The target is an acetyltransferase (GNAT) domain-containing protein from Bacillaceae.

Target sequence: MSSWEKDGFTLSTEKEYLDSNVIHHFLSVESYWAKGISREKVKKSIEKSSICFGMYEGNPAKGEAKQIGFVRAVTDFVRFAWIMDVFVLPEYRGRGLSKWMMETMIGDSELKEVRKMMLCTYDAHGLYEQYGFQTLDDPEIFMERKV

Starting nanobody, numbered sequentially along the chain: EVQLVESGGGLVQAGGSLRLFCAASGFTLDDYIAAWLRQAPGKRREWVADIIYEGYTHYADSVKDRFTISRDNAKNTVSLQMNSLKPEDTAIYFCARADEGDEFLLPTSEGFYEYWGQGTQVTVSS

Predicted complex (target, then binder):
């Protein structure tokens, strides 16, 4: 478990600090990519993610924190990481917090060794490009199976 | 068998109102995203409104404050109250179901919805 602090905000990889109600509400109601997701699926996705970062106003280790942001990664910490469910609550945007979360995640001691990180976005290309993400050179090599 | 059956379409004068209904069978509507989409002649299907788990609703800007989506869990139906109708609302209205969001498909994409009704015609005359 790792923790970082900046300007009264905390990032932590401790899954026990995560507020599943905040995460579920945002993903299910506000996001396009997880619209309608159940509470059970959110809990399972957190449990099965290799690492999660919660962002908090205050310090969750002291029990006085409000969760305001989140990101999770599915990865083997070696060759590939899929970055998912990135958000900062709307009332906390415009303060550089998304950038801080991205910097911290990319710099994490285990994640920084991963050969390739990937994510999808419809509207945040400018943010991710600052951290070396780019659109795919060869998108045709990716295949999907719909179940 | 999963089925969605729309009803309530018809001809109405501009400024009038209609209420569309979608009856679901073979599944519990409350467990899924229920949506209305519409297709005007020569145009692509356009997302209009949806209602999701716990009753949260979303609307396209073009219909916000005029249309209201609602769900009746006892009857396993979703409805669309359409007020202050305009000629540009003329379209075939489809009821559709999706399980949940998809990182690769927007809710406005046809591929986002797994099941569709047959559609009901709404014609708004001036």
């Amino acid at each position: 478990m790792s923790s970082w602090e900046k300007d009264g905000f905390t990032l932590s990889t401790e899954k026990e600090y995560l507020d599943s109600n905040v995460i579920h509400h945002f993903l299910s109601v506000e996001s396009y990519w997880a619209k309608g997701i159940s509470r059970e699926k959110v809990k399972k996705s957190i449990e099965k993610s290799s690492i999660c970062f919660g962002m908090y106003e205050g310090n969750p280790a002291k029990g006085e924190a409000k969760q305001i942001g989140f990101v999770r990664a599915v990865t083997d910490f070696v060759r590939f990481a899929w970055i998912m469910d990135v958000f900062v609550l709307p009332e906390y945007r415009g303060r550089g917090l998304s950038k801080w979360m991205m910097e911290t995640m990319i710099g994490d001691s285990e994640l920084k060794e991963v050969r390739k990180m990937m994510l999808c976005t419809y509207d945040a290309h400018g943010l991710y490009e600052q951290y070396g993400f780019q659109t795919l050179d060869d998108p045709e090599i990716f295949m999907e199976r719909k179940v | 068998e999963v089925q969605l059956v729309e009803s309530g379409g018809g001809l109405v004068q501009a400024g009038g109102s209609l209420r569309l209904f979608c009856a679901a069978s073979g599944f519990t509507l409350d467990d899924y995203i229920a949506a209305w989409l519409r297709q005007a002649p020569g145009k692509r299907r356009e997302w209009v409104a949806d209602i999701i788990y716990e009753g949260y609703t979303h609307y396209a800007d073009s219909v916000k404050d005029r249309f209201t989506i609602s769900r009746d869990n006892a009857k396993n139906t979703v409805s669309l109250q359409m007020n202050s109708l305009k000629p540009e609302d003329t379209a075939i209205y489809f009821c559709a179901r999706a399980d949940e969001g998809d990182e690769f498909l927007l809710p406005t994409s046809e591929g986002f919805y797994e099941y569709w009704g047959q559609g009901t015609q709404v014609t708004v005359s001036s």

All structures and binding outcomes here are computed predictions, and none has been measured experimentally.

## Candidate 1: positions 53, 56 and 103

The binder's mutations are Tyr53 to Asp and Tyr56 to Phe in CDR2, and Glu103 to Val in CDR3. Tyr53 rests on target His24, and Tyr56 on target His25 and Val29. Glu103 lies against target Trp33, near the like charge of target Asp85.

Predicted binding is weaker, so the starting design remains the running best. No reliable bound arrangement emerges. Any relief from charge repulsion may be outweighed by losing the ring at position 53, but the effects cannot be separated.

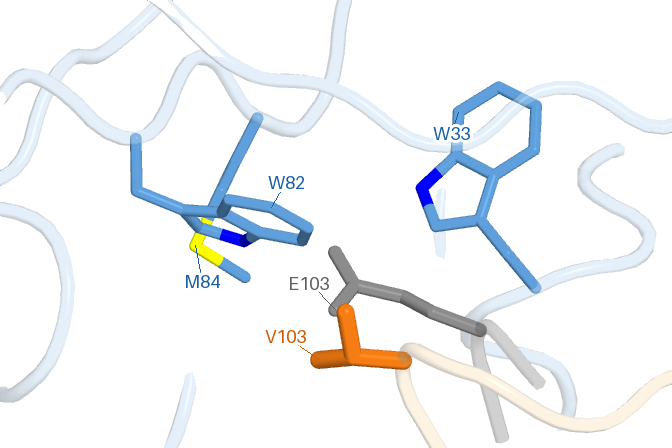
Glu103 to Val beside target Trp33, Trp82 and Met84, with the old side chain gray, the new one orange and the target's residues blue. These views use one predicted model apiece and draw its polar contacts as dashes; a bond that most other predictions lack is treated as absent in the text.

## Candidate 2: positions 53, 58 and 101

This candidate combines Tyr53 to Trp, His58 to Asp and Gly101 to Met. Tyr53 touches target His24. His58 hydrogen-bonds to the backbone of target Val29 and leans on target Lys35, whose backbone pairs with that of Gly101.

It underperforms in silico and is dropped. Its placement is uncertain, though the larger residues might crowd the interface.

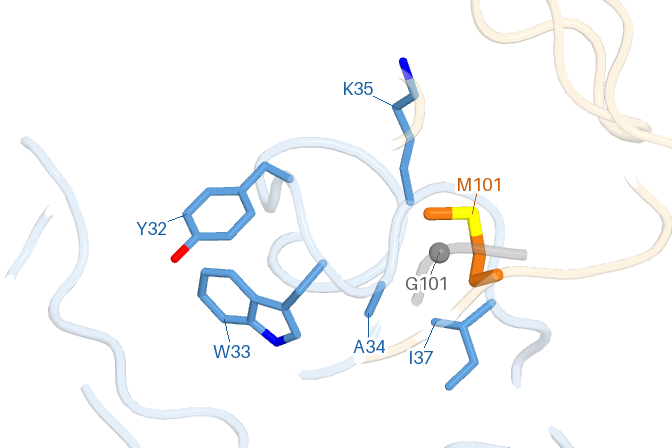
Gly101 to Met near target Trp33, Ala34 and Lys35.

## Candidate 3: position 54

Glu54 to Gln alters a CDR2 residue that forms a salt bridge with target Arg39.

The candidate is expected to be a weaker binder, and Glu54 stays. The new contacts cannot be assigned. Glutamine is similar in size but neutral, which suggests that the charge helps the starting design.

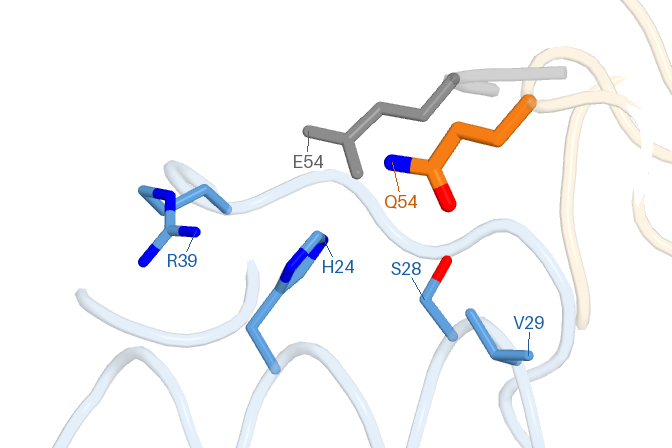
Glu54 to Gln with target His24, Ser28, Val29 and Arg39.

## Candidate 4: positions 50, 101 and 103

Asp50 to Gln comes with Gly101 to Met and Glu103 to Phe. Asp50 and Gly101 hold target Lys35 by a salt bridge and a backbone hydrogen bond respectively, while Glu103 touches target Trp33.

Predicted binding weakens, and the running best is unchanged. The binder finds no convincing position, possibly because both holds on target Lys35 are disturbed.

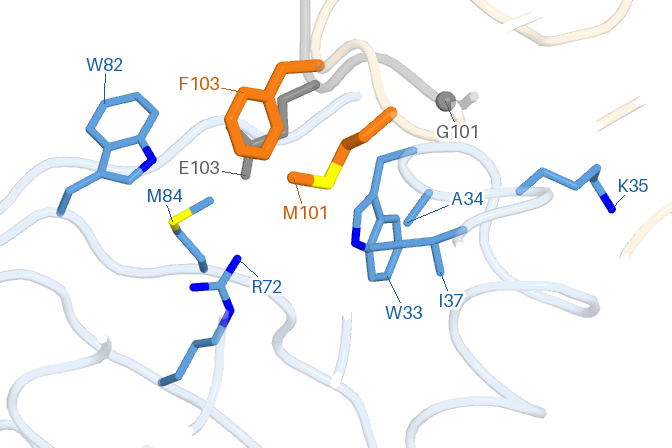
Gly101 to Met and Glu103 to Phe near target Trp33, Lys35 and Trp82.

## Candidate 5: positions 30, 100 and 106

The mutations are Asp30 to Glu, Glu100 to Tyr and Leu106 to Pro. Asp30, in CDR1, has no lasting target contact. In CDR3, Glu100 lies against target Lys41 in a salt bridge, and Leu106 touches target Tyr32 and Tyr122.

Predicted binding is far stronger, and this candidate becomes the running best. Tyr100 gives up the salt bridge but spreads over target Gly36, Ile37 and Lys41. Pro106 touches only target Tyr122, and Glu30 stays unengaged. The ring's broader packing is a plausible cause, as is stiffening of the loop by proline, but neither is isolated.

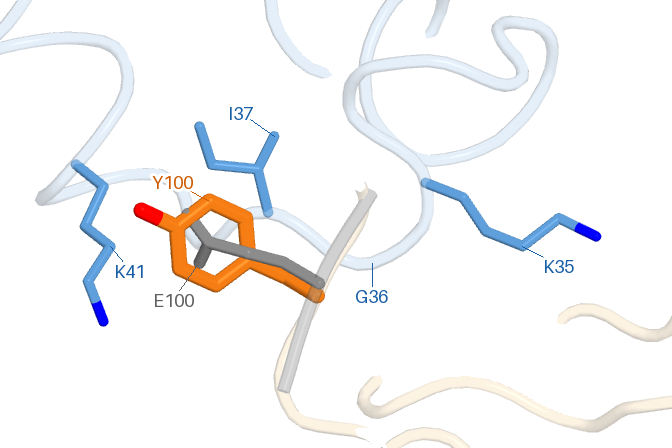
Glu100 to Tyr beside target Gly36, Ile37 and Lys41.

## Candidate 6: position 102

Asp102 to Phe changes a CDR3 residue whose backbone hydrogen-bonds to that of target Trp33.

It underperforms badly in silico and is discarded. No dependable complex is modelled. A backbone bond needs no particular side chain, so the cause may be phenylalanine's bulk or a loop shape that relies on aspartate.

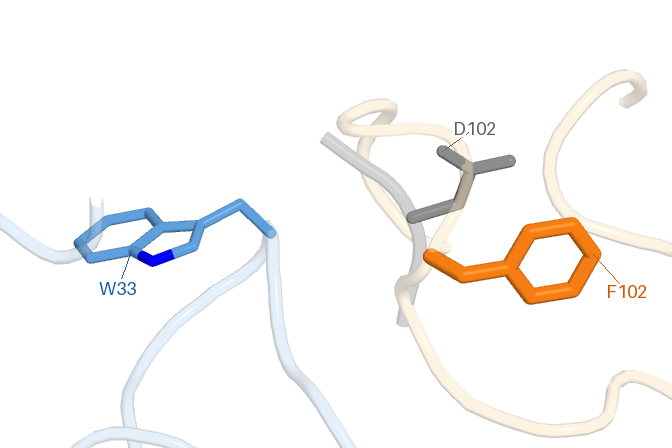
Asp102 to Phe next to target Trp33.

## Candidate 7: positions 52, 101 and 104

Ile52 to Phe joins Gly101 to Ser and Phe104 to Tyr. Ile52 nestles against target Val29, Lys35 and Gly36, and Gly101 pairs with the backbone of target Lys35. Phe104 covers target Cys120, and its backbone bonds to target Tyr122.

A much weaker binder is expected, so none is kept. The bound geometry is unresolved. All three residues grow, and one or more may lack room.

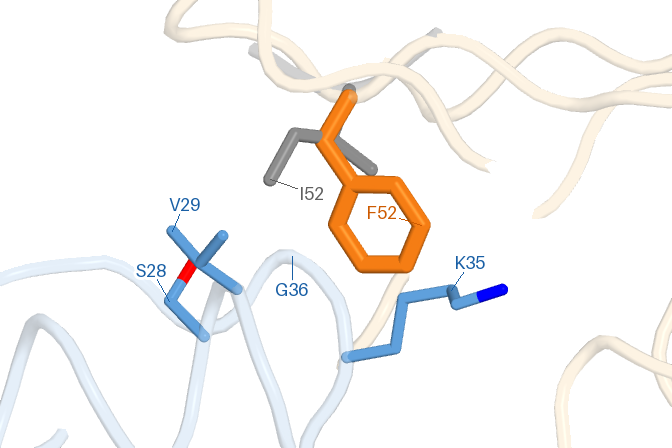
Ile52 to Phe, laid onto the earlier design's pose, with target Val29, Lys35 and Gly36.

## Candidate 8: positions 30, 100 and 111

Glu30 to Asp and Tyr100 to Glu restore two starting residues, alongside Gly111 to Ser. Of the three old residues, only Tyr100 steadily touches the target, at Gly36, Ile37 and Lys41.

Predicted binding is far weaker, and the running best stands. Even with Pro106 retained, the binder cannot be placed reliably. This fits a role for Tyr100, although the other mutations could contribute.

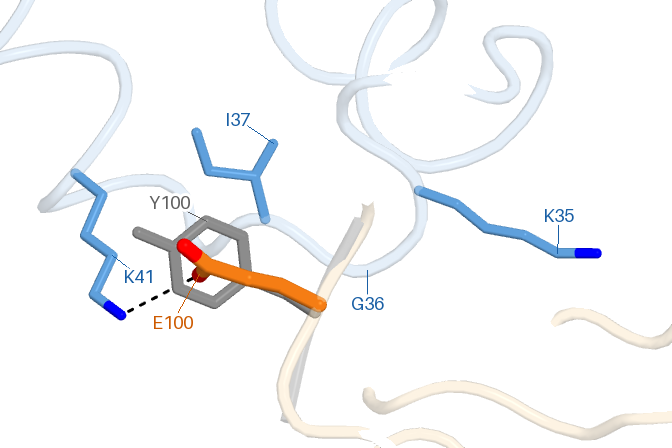
Tyr100 to Glu beside target Gly36, Ile37 and Lys41.

## Candidate 9: position 58

His58 to Phe replaces the CDR2 ring that bonds to the backbone of target Val29 and touches target Lys35.

Predicted binding is about the same, and His58 stays. Phe58 lies against both residues without the hydrogen bond, so packing may be enough here. Meanwhile, binder Glu54 trades its salt bridge with target Arg39 for hydrogen bonds to target His24 and Ser28, suggesting that this bridge is replaceable.

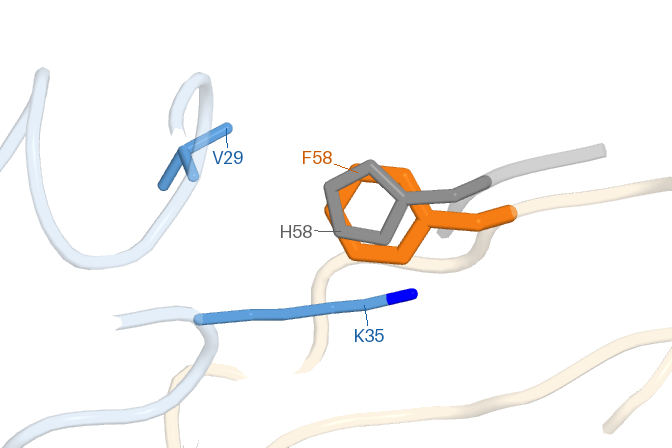
His58 to Phe with target Val29 and Lys35.

## Candidate 10: position 108

Thr108 to Gly removes a CDR3 side chain that has no persistent target contact.

The candidate outperforms the running best in silico and replaces it. Gly108 makes no steady contact either, but neighbouring Pro107 leaves target Lys35 and meets target Tyr122. Glycine's backbone freedom may let the loop settle differently.

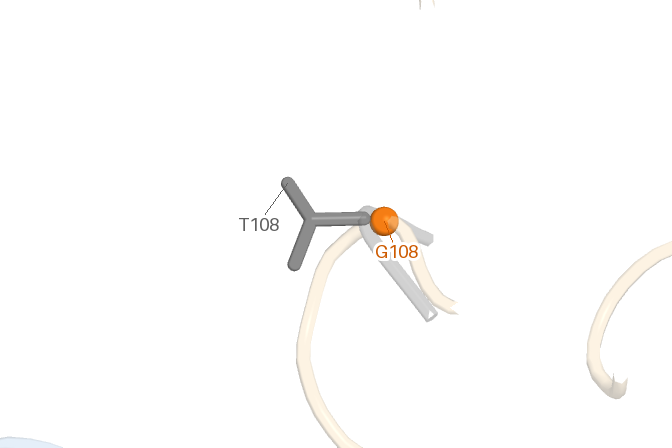
Thr108 to Gly, with no target residue close enough to draw.

## Candidate 11: position 52

Ile52 to Asn changes a CDR2 residue now resting on target Val29 and Gly36.

Predicted binding is much weaker, so Ile52 remains. There is no trustworthy bound structure, but a polar amide probably suits this nonpolar contact poorly, since it must shed water to pack there.

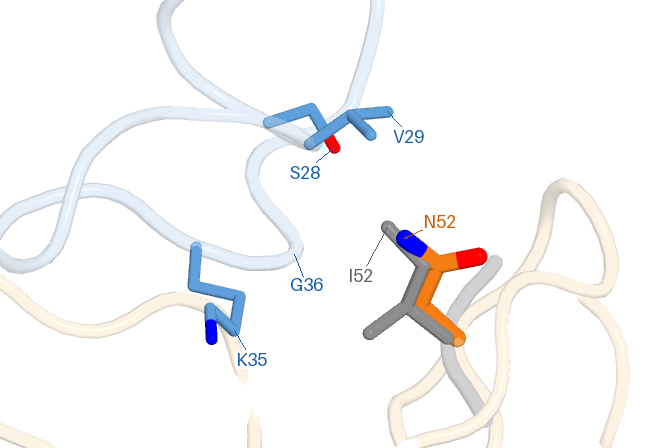
Ile52 to Asn among target Ser28, Val29, Lys35 and Gly36.

## Candidate 12: position 112

Phe112 to Tyr adds a hydroxyl to a CDR3 ring with no regular partner on the target.

The candidate performs about equally in silico and is not adopted. Tyr112 hydrogen-bonds to the backbone of target Tyr32, a gain that may only repay the cost of taking these groups out of water.

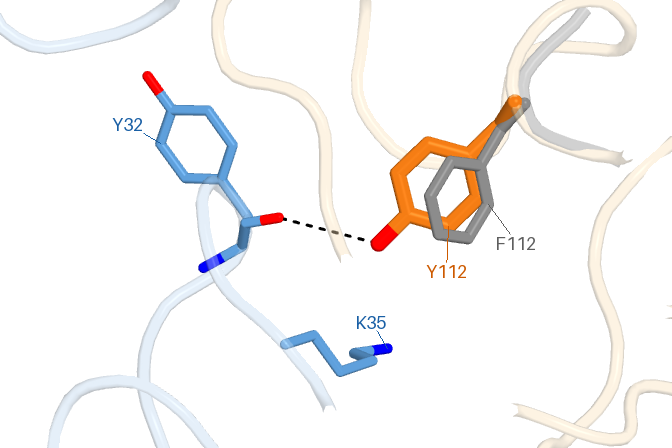
Phe112 to Tyr near target Tyr32 and Lys35.

## Candidate 13: positions 100, 103 and 105

CDR3 receives Tyr100 to Val, Glu103 to Pro and Leu105 to Gly. Tyr100 covers target Gly36, Ile37 and Lys41, while Glu103 only grazes target Trp33, Trp82 and nearby residues. The backbone of Leu105 bonds to target Tyr122.

This is expected to be a far weaker binder and is set aside. Its contacts are uncertain. Losing the ring may reduce packing, while proline and glycine may reshape the loop.

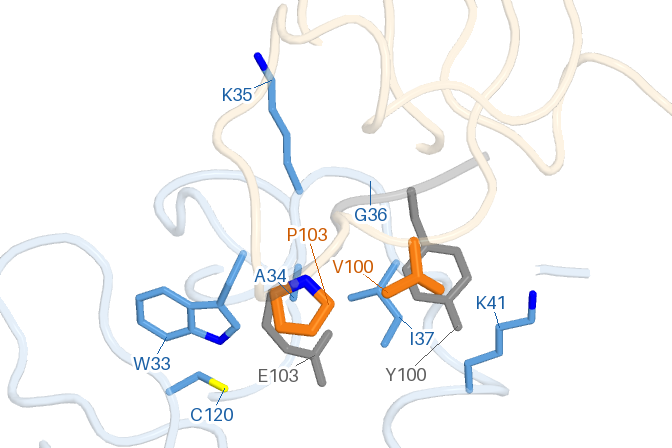
Tyr100 to Val and Glu103 to Pro near target Trp33, Ile37, Lys41 and Cys120.

## Candidate 14: positions 32, 100 and 101

The binder's mutations are Tyr32 to Asp, Tyr100 to Gly and Gly101 to Val. Its Tyr32, in CDR1, has no stable target contact. Tyr100 lies over target Gly36, Ile37 and Lys41, and Gly101 bonds to target Lys35.

Predicted binding falls sharply, leaving the running best in place. No clear binding mode appears. The missing ring and a branched side chain where two backbones meet are both plausible causes.

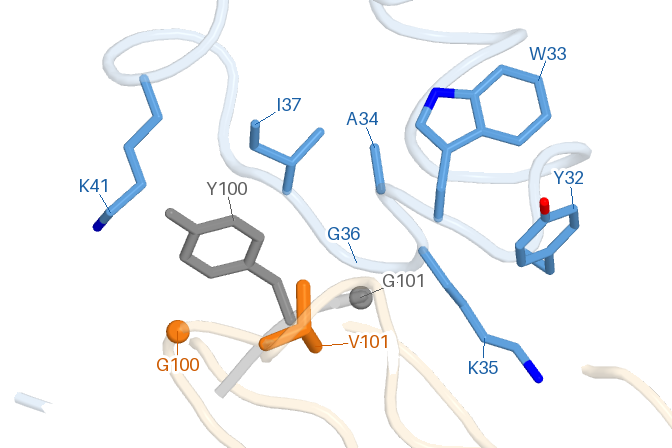
Tyr100 to Gly and Gly101 to Val, laid onto the earlier design's pose, near target Lys35, Gly36, Ile37 and Lys41.

## Candidate 15: position 106

Pro106 to Lys replaces a CDR3 residue lying against target Tyr122.

Predicted binding is essentially unchanged, and the running best keeps Pro106. Lys106 touches the same tyrosine, although binder Leu105 loses its backbone bond to it. Proline's rigidity therefore seems unnecessary in this design.

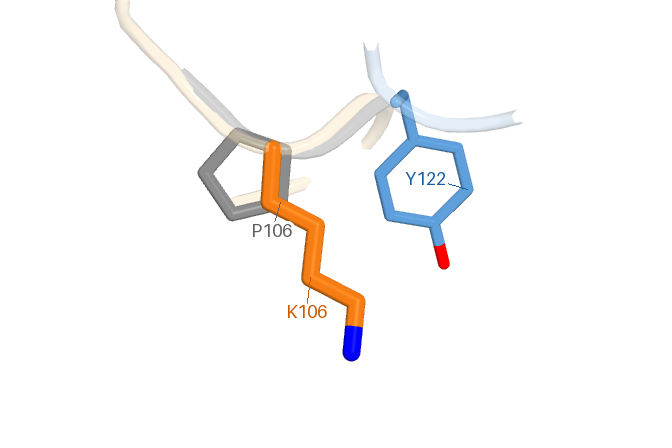
Pro106 to Lys beside target Tyr122.

## Candidate 16: positions 105, 106 and 112

Leu105 to Tyr accompanies Pro106 to Ala and Phe112 to Tyr. Target Tyr122 bonds to the backbone of Leu105 and touches Pro106, while Phe112 has no steady partner.

Predicted binding is stronger, and all three mutations enter the running best. Tyr105 hydrogen-bonds to target Lys146, Ala106 still meets target Tyr122, and Tyr112 bonds to the backbone of target Tyr32. Binder Asp102 loses its backbone bond with target Trp33. Since Tyr112 alone makes little difference, the gain probably involves position 105, position 106 or the combination.

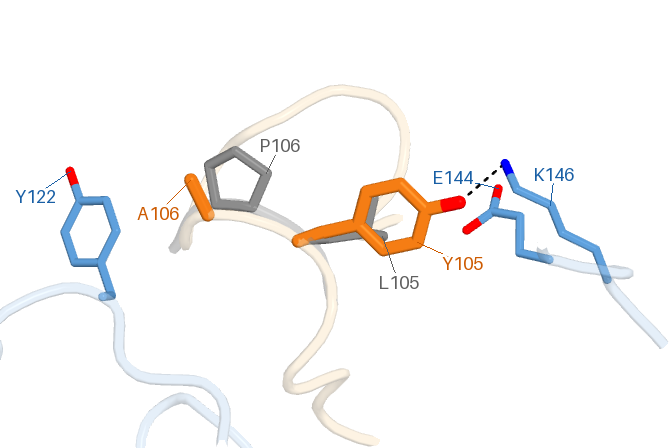
Leu105 to Tyr and Pro106 to Ala with target Tyr122, Glu144 and Lys146.

## Candidate 17: positions 100, 105 and 112

The mutations are Tyr100 to Arg, Tyr105 to Met and Tyr112 to Gly. Tyr100 sits on target Gly36, Ile37 and Lys41, while Tyr105 bonds to target Lys146 and Tyr112 to the backbone of target Tyr32.

The candidate underperforms by a wide margin in silico and is dropped. Its position on the target is unclear. Both hydrogen-bonding hydroxyls are gone, and arginine may be repelled by target Lys41, but no single cause can be assigned.

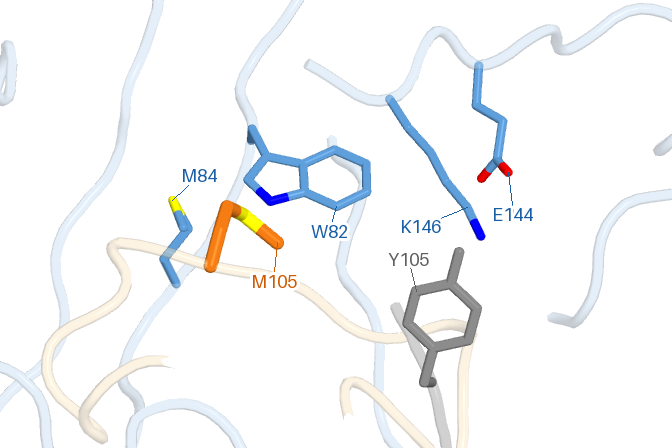
Tyr105 to Met, laid onto the earlier design's pose, with target Trp82, Met84, Glu144 and Lys146.

## What the predictions favor

Candidate 16 is the best overall. Its predicted binding is far stronger than the starting design's, and its interface is modelled with moderate confidence. It carries Asp30 to Glu, Glu100 to Tyr, Leu105 to Tyr, Leu106 to Ala, Thr108 to Gly and Phe112 to Tyr.

Final sequence: EVQLVESGGGLVQAGGSLRLFCAASGFTLEDYIAAWLRQAPGKRREWVADIIYEGYTHYADSVKDRFTISRDNAKNTVSLQMNSLKPEDTAIYFCARADYGDEFYAPGSEGYYEYWGQGTQVTVSS

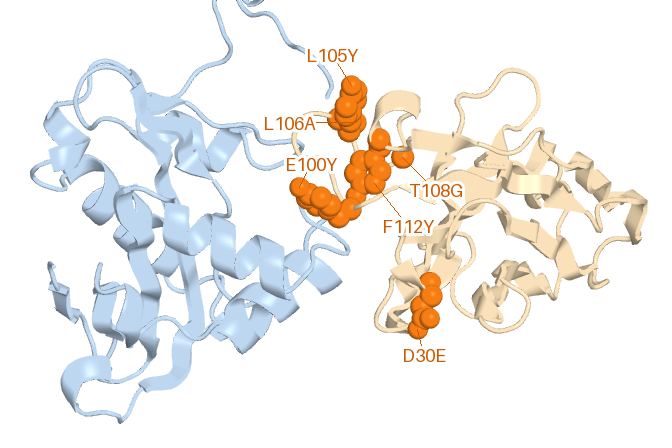
The final complex, with the target pale blue, the binder pale orange and side chains that differ from the start as orange spheres.

The modelled interface centres on target Lys35 and its loop. Around it, the predictions favor a binder with acidic Asp50, aliphatic Ile52, a ring at 58, tyrosine at 100 and glycine at 101, though the evidence for 50, 100 and 101 comes from combined mutations. Binder Tyr53 and Tyr56 engage the adjoining target helix.

Further along CDR3, Phe104 covers target Trp82 and Cys120, Pro107 meets target Tyr32 and Tyr122, and tyrosines at 105 and 112 supply hydrogen bonds. Glycine is preferred to threonine at 108, while 106 accepts proline, lysine or alanine.

The predictions argue against a polar amide at 52, neutralizing Glu54 and a bulky aromatic at 102. They also disfavor every tested combination that replaces Tyr100 or gives Gly101 a side chain.